# Side-chain replacements in a minibinder against a Blastococcus NYN domain

The target is an NYN domain-containing protein from Blastococcus sp. TF02A_35, or possibly one domain of it. The site is an arginine-rich surface made of helices, a strand and the loop that follows it.

Target sequence: MSSASAAAGPASAPVAAAVALLWDLDNVSVSRDDLPDLARALAALVPPQAPRIVAAHYRAYRTHRDMLAEQSFRVLCGGNQPEGTDGVLLRQARRLRRKRGIGQFVLASNDRDFARIATFGSLHVVTLDPTRLSARLRDRANAVTVLARAPAGWRTTTVEPS

The 66-residue starting minibinder: MTFEELLAAVQEAFFNADDELAPILSAWWNKHYDRIDDSDDGEELAEYKKEVDQIVADYKKRKGLN

The two are predicted to dock like this:
Amino acid sequence: MSSASAAAGPASAPVAAAVALLWDLDNVSVSRDDLPDLARALAALVPPQAPRIVAAHYRAYRTHRDMLAEQSFRVLCGGNQPEGTDGVLLRQARRLRRKRGIGQFVLASNDRDFARIATFGSLHVVTLDPTRLSARLRDRANAVTVLARAPAGWRTTTVEPS
Amino acid sequence: MTFEELLAAVQEAFFNADDELAPILSAWWNKHYDRIDDSDDGEELAEYKKEVDQIVADYKKRKGLN
């Protein structure tokens, strides 16, 4: 399955519209100057009506909240604890499944903790560096997309799951 | 009060928090999140809103009085 496939477009039957973007900013990030372009590249991986959830440690949250909200992300603070960002995103994913019937998750993170999403939804992982992608997360992903820096912004390359 | 309204209030409290208040808010949020997430009771959610507002107010009072 390709992330560029028209089969997942907004004109599909209701089942295809049930996708959300989850972004672990503590794990998948770039410099402050490049972050707006990364946010646009990630948002392009889902339909424009799909929920876009990003979570970060409280300092990154304070720094980037306004810019990310301007790009229609729902920006959530994970607090100051090591697992806080993971917890907030996992709770939001489960809530999206339960309350809105969303069962497809495009996840920007390398962290093994998000493999739990596969117990209630399909998982399409996005990474900037596939060598950082945990084996557990890779094993549960239906697809992995690598975002690579390119002269005009960001280029996507989808790789087959291992 | 809806879950989304309470979440927005908690997130604004984090946005305005300093390094001393942030861990207090974090502990409170982690303690109550599962109940808040399960709640469909707007009055219950409003009570949680009062709690987070009180945490912020108490912190400001201590900081201003110290």

All structures and binding outcomes here are predictions, with no experimental measurements behind them. Each variant is built on the current lead and compared with it.

## 1. A22F

The binder's A22, in helix 2, rests against target Y58. If A22F is applied, predicted binding goes up sharply. The phenylalanine keeps Y58 and reaches target C77, G79 and N80, probably filling space that alanine leaves empty. Elsewhere, binder E4 gains a salt bridge to target R95. This becomes the current lead.

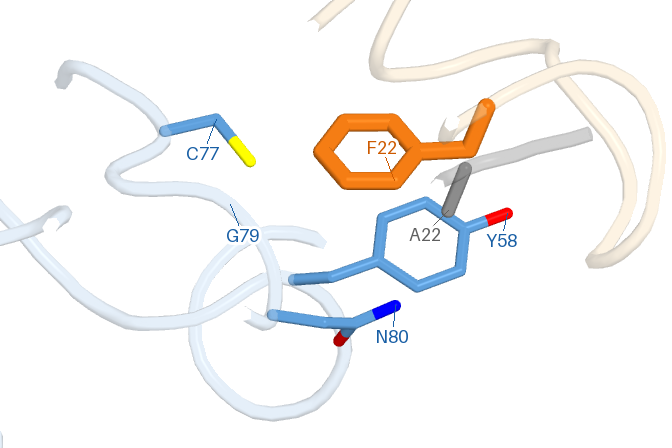
A22F with target Y58, C77, G79 and N80, showing the old side chain in gray, the new in orange and target residues in blue. Here and below, any dashes link polar atoms that lie close in one sampled model; some don't hold up in repeat predictions, and the text doesn't count them.

## 2. A8D and Q11N

In helix 1, A8 has no steady partner, while Q11 lies against target L76 and hydrogen-bonds to Y61 and the C77 backbone. Bottom line on the pair: much poorer predicted binding. The binder has no reliable placement. Asparagine may be too short for glutamine's hydrogen bonds, but A8D could also contribute.

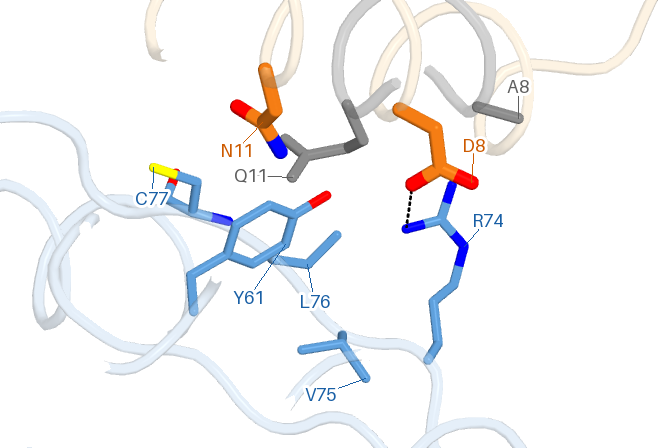
Q11N and A8D with target Y61 and R74 through C77.

## 3. L7N

Binder L7, in helix 1, leans on L76 of the target strand. In the L7N variant, the modelled hold is far weaker. Asparagine only grazes target L76 and Q92, and binder Q11 loses a hydrogen bond to Y61. The small polar group probably covers L76 too poorly.

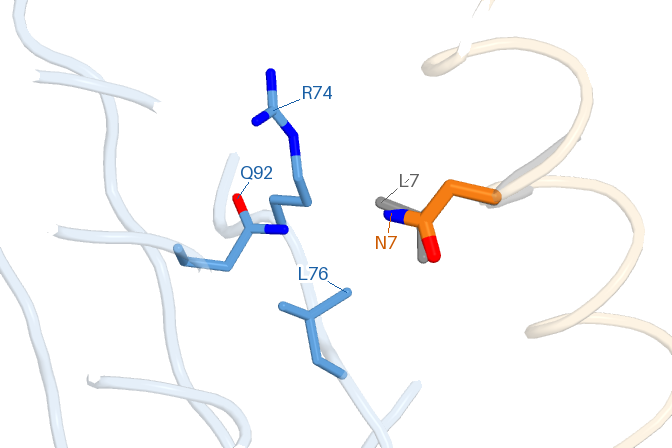
L7N with target R74, L76 and Q92.

## 4. L7M

Methionine now replaces the same leucine beside target L76. Once L7M is in the sequence, expected affinity is much lower. No convincing complex emerges, so contacts cannot explain the loss, though hydrophobicity alone seems insufficient here.

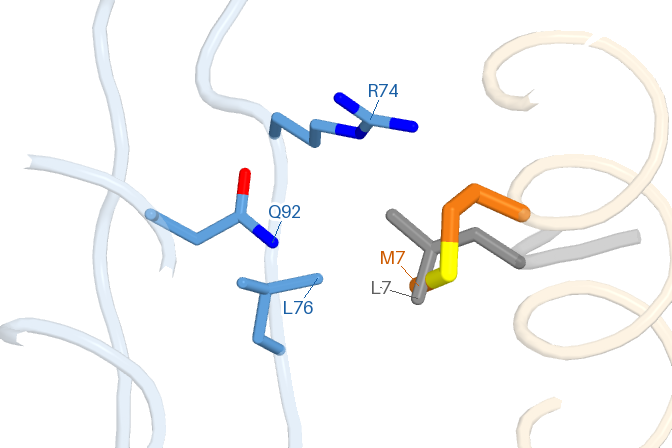
L7M with target R74, L76 and Q92.

## 5. F14W

F14, in binder helix 1, sits against target C77. With tryptophan there, computed binding drops steeply. The binding arrangement becomes uncertain, perhaps because the larger ring does not fit.

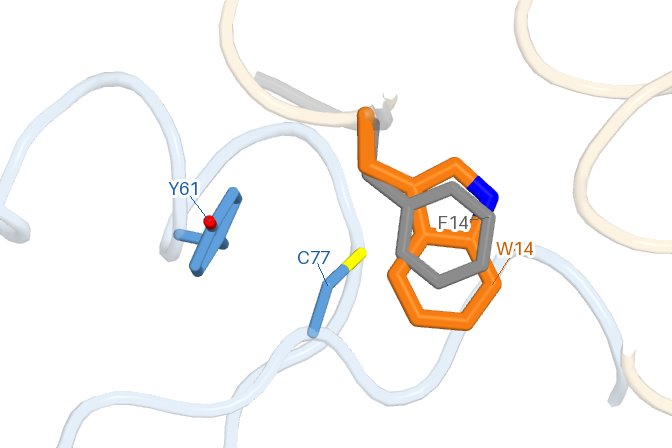
F14W with target Y61 and C77.

## 6. E12Q and D37N

These replacements neutralize binder E12, salt-bridged to target R65, and D37 in helix 2, salt-bridged to R95 and R98. The net prediction is much poorer binding. The binder finds no dependable position. Lost charge pairing is a plausible cause, but this variant cannot separate the two sites.

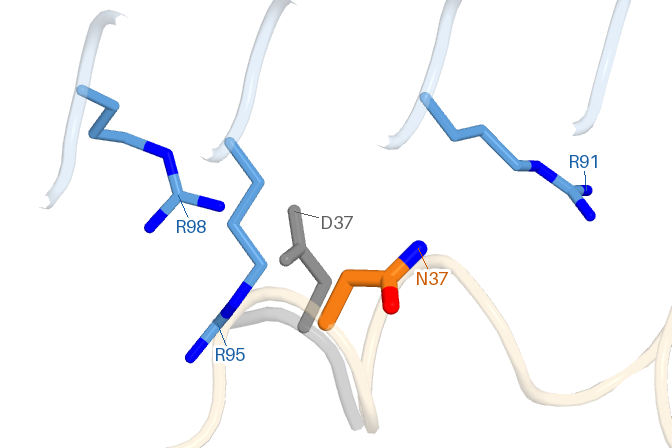
D37N, overlaid on the earlier design's pose, with target R91, R95 and R98.

## 7. F3L

Near the start of helix 1, F3 lies against target R95. In the F3L variant, the predicted grip is far weaker. There is no trustworthy pose to inspect, but a flat ring may suit arginine's planar end better than a branched chain does.

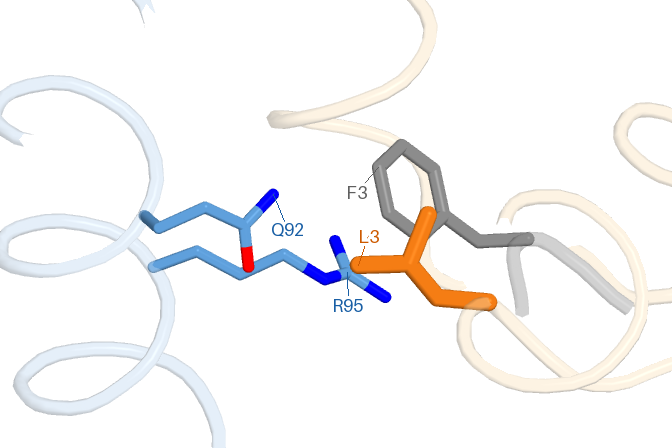
F3L with target Q92 and R95.

## 8. L7E

This replacement puts an acid where binder L7 meets target L76. Once L7E is in place, predicted affinity is higher. Glutamate retains the L76 packing and adds a salt bridge to target R74 and a hydrogen bond to Q92. It seems to combine the reach that asparagine lacks with a polar tip that methionine lacks. L7E joins A22F in the current lead.

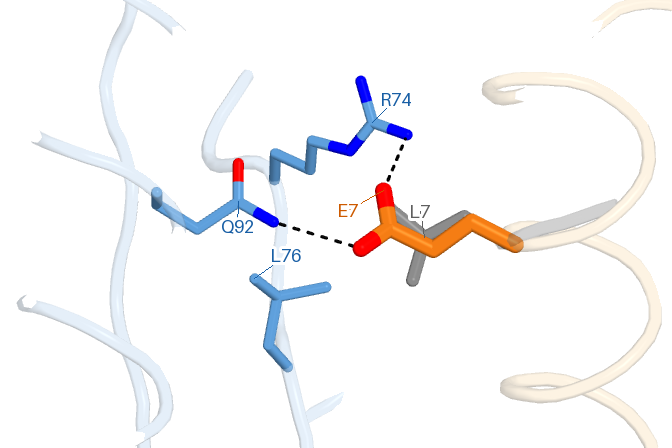
L7E with target R74, L76 and Q92.

## 9. F14T

In the current lead, F14 only brushes target Y58, Y61 and C77. If threonine takes its place, modelled binding goes down. T14 actually packs against Y58 and C77, so the contacts do not explain the decline. Phenylalanine may help support the binder's own fold.

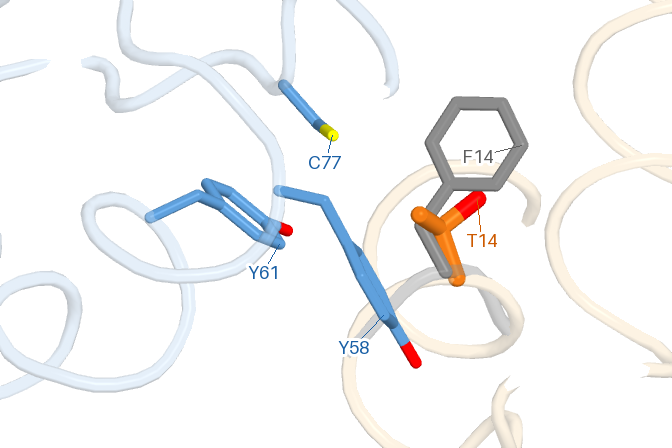
F14T with target Y58, Y61 and C77.

## 10. F15H and D37E

Binder F15, in helix 1, nestles among target Y61, R62 and R65, while D37 pairs with R95 and R98. Bottom line on these replacements: far poorer computed binding. The docking is no longer well defined. A smaller, more polar ring, a longer acid, or both could be responsible.

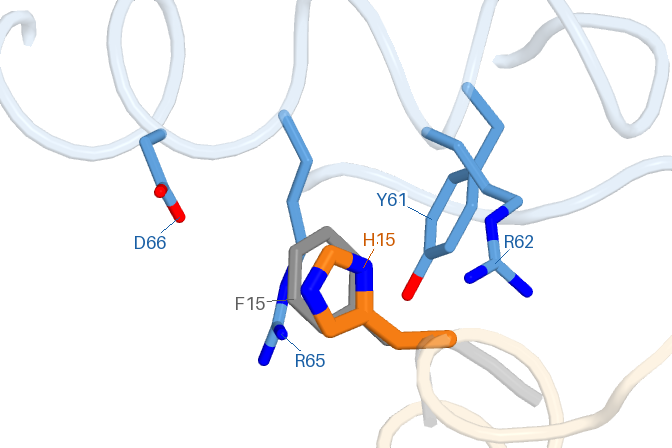
F15H with target Y61, R62, R65 and D66.

## 11. E12Q

Here binder E12, the salt-bridge partner of target R65, is neutralized alone. In this variant, the predicted hold is essentially unchanged. Glutamine hydrogen-bonds to R65, apparently an adequate substitute. That casts suspicion on D37N in variant 6, although the lead differed then. E12Q is not carried forward.

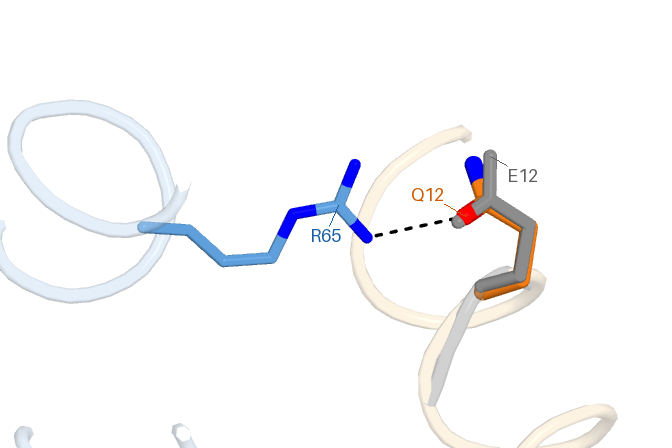
E12Q with target R65.

## 12. D18I

D18, in the loop between binder helices 1 and 2, makes only glancing contact with target Y58. With D18I in the sequence, expected affinity is far lower. Isoleucine touches Y58 just as lightly, leaving the loss unexplained by contacts. Aspartate often stabilizes turns, and a branched hydrophobic residue might disturb this one.

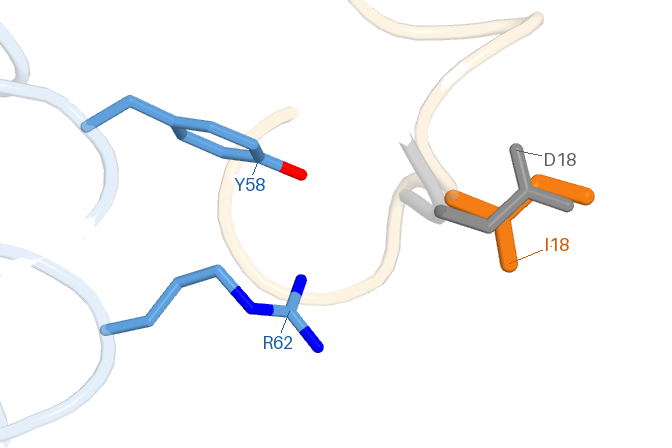
D18I with target Y58 and R62.

## 13. Y33Q

Binder Y33, in helix 2, rests on target R91. If it becomes glutamine, predicted binding falls sharply. Q33 still packs against R91 and hydrogen-bonds to it, but its neighbours rearrange. Binder D34 picks up R91, and D38 engages target R98 and K99, while N30 loses its hydrogen bond to R91 and D37 its salt bridges to R95 and R98. The ring probably supports a more favorable arrangement of this network.

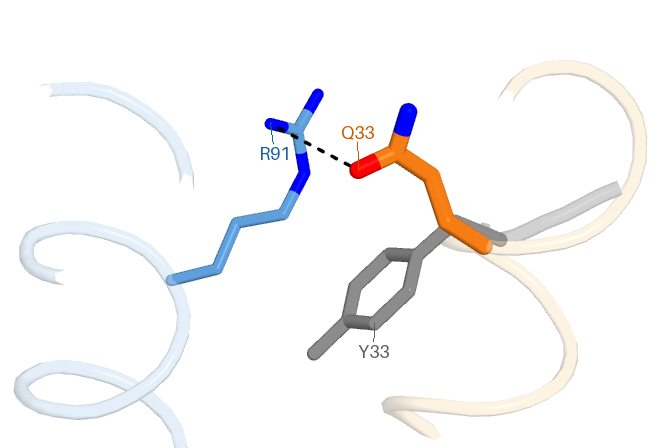
Y33Q with target R91.

## 14. E4D and S26H

E4 in helix 1 forms a salt bridge with target R95, and S26 in helix 2 scarcely reaches target G79. Taken together, the replacements give improved predicted binding. H26 settles against G79, whereas D4 gives up R95 and only skims R74. Binder E7 also loses its salt bridge to R74. Better coverage of the target loop may outweigh these losses, but neither replacement is tested alone. Both enter the current lead.

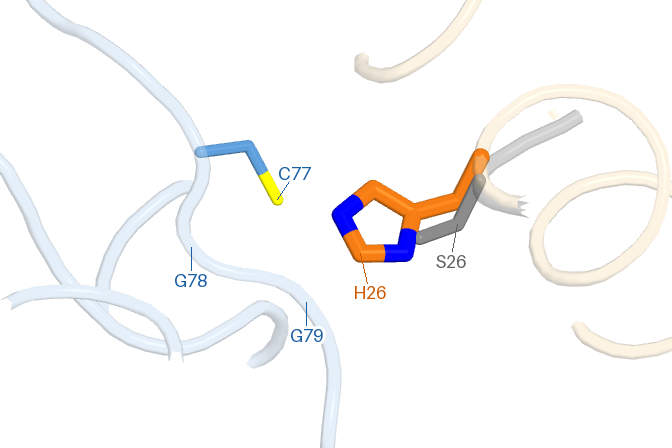
S26H with target C77, G78 and G79.

## 15. F15Y and D37E

Binder F15 gains a hydroxyl beside target Y61, R62 and R65, and D37, paired with R95 and R98, is lengthened. In this variant, the modelled hold is weaker. Y15 keeps the ring's contacts and adds a hydrogen bond to target D66. E37 keeps the salt bridges and packs against R95, but loses the backbone hydrogen bond to R98, a possible sign of poorer fit.

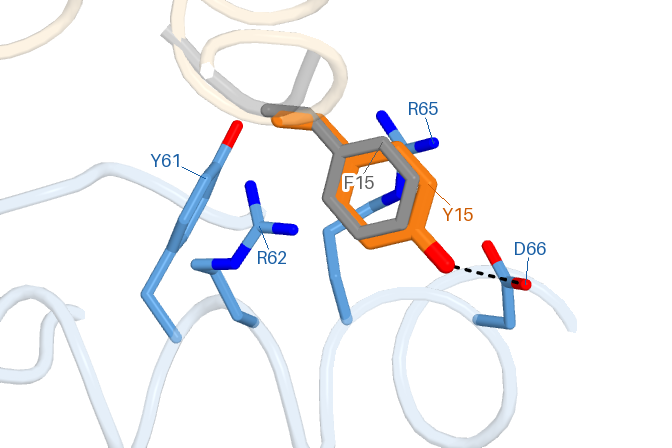
F15Y with target Y61, R62, R65 and D66.

## 16. F15Y

Now the binder ring against target Y61, R62 and R65 changes alone. Once F15Y is in the sequence, predicted affinity is about the same. The hydrogen bond to target D66 forms again and binder E7 regains its R74 salt bridge, without evident benefit. This points to D37E as the liability in variant 15. The current lead keeps F15.

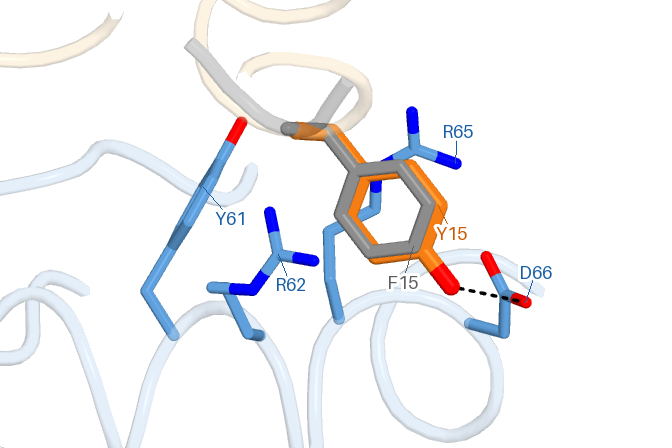
F15Y with target Y61, R62, R65 and D66.

## 17. H32N

H32, in binder helix 2, has no lasting contact with the target. If H32N is applied, computed binding stays roughly flat. Asparagine finds no steady partner either, as expected for a position outside the interface, and the current lead stands.

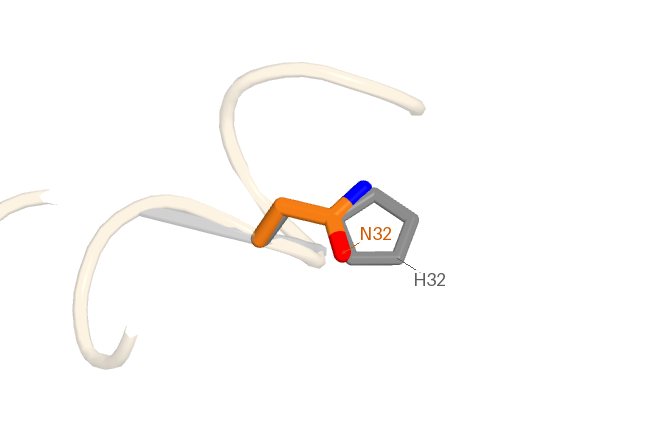
H32N, with no target residue close enough to draw.

## The final design and what the target favors

The best design is variant 14, carrying E4D, L7E, A22F and S26H. It is predicted to bind far better than the starting design, with a confidently modelled interface.

Final sequence: MTFDELEAAVQEAFFNADDELFPILHAWWNKHYDRIDDSDDGEELAEYKKEVDQIVADYKKRKGLN

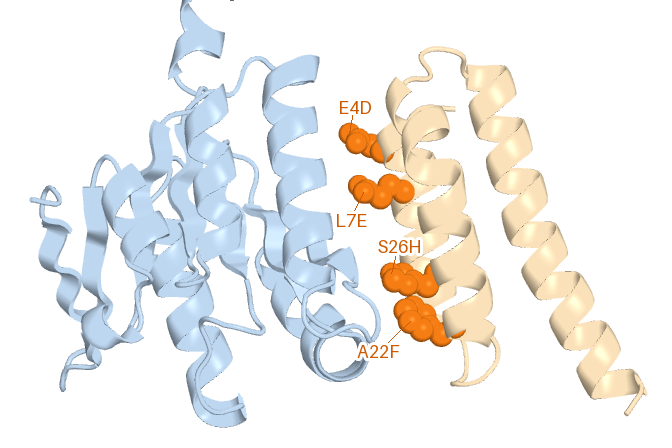
The final complex, with the target pale blue, the binder pale orange and side chains that differ from the start as orange spheres.

Along binder helix 1, the predictions favor rings against the target's arginines: phenylalanine at position 3 for R95, and phenylalanine or tyrosine at 15 for Y61, R62 and R65. Position 7 does best with glutamate, which covers target L76 and reaches Q92, while its R74 salt bridge appears dispensable. Binder Q11 is worth keeping for its hydrogen bonds to Y61 and C77, though it is never changed alone. Position 12 accepts glutamate or glutamine.

Along helix 2, they favor phenylalanine at 22 against target Y58, C77 and G79, the source of the largest predicted gain. Tyrosine suits position 33 beside R91, and aspartate appears to have the charge and length that position 37 needs for R95 and R98. Histidine at 26 covers G79 and is favored together with D4. Beyond the helix, binder D40 pairs with target K99 but remains untested.

The predictions argue against leucine at 3, asparagine or methionine at 7, glutamine at 33, and probably asparagine or glutamate at 37. They also favor leaving binder F14 and D18 alone: despite their light contact with the target, every replacement tried there weakens predicted binding.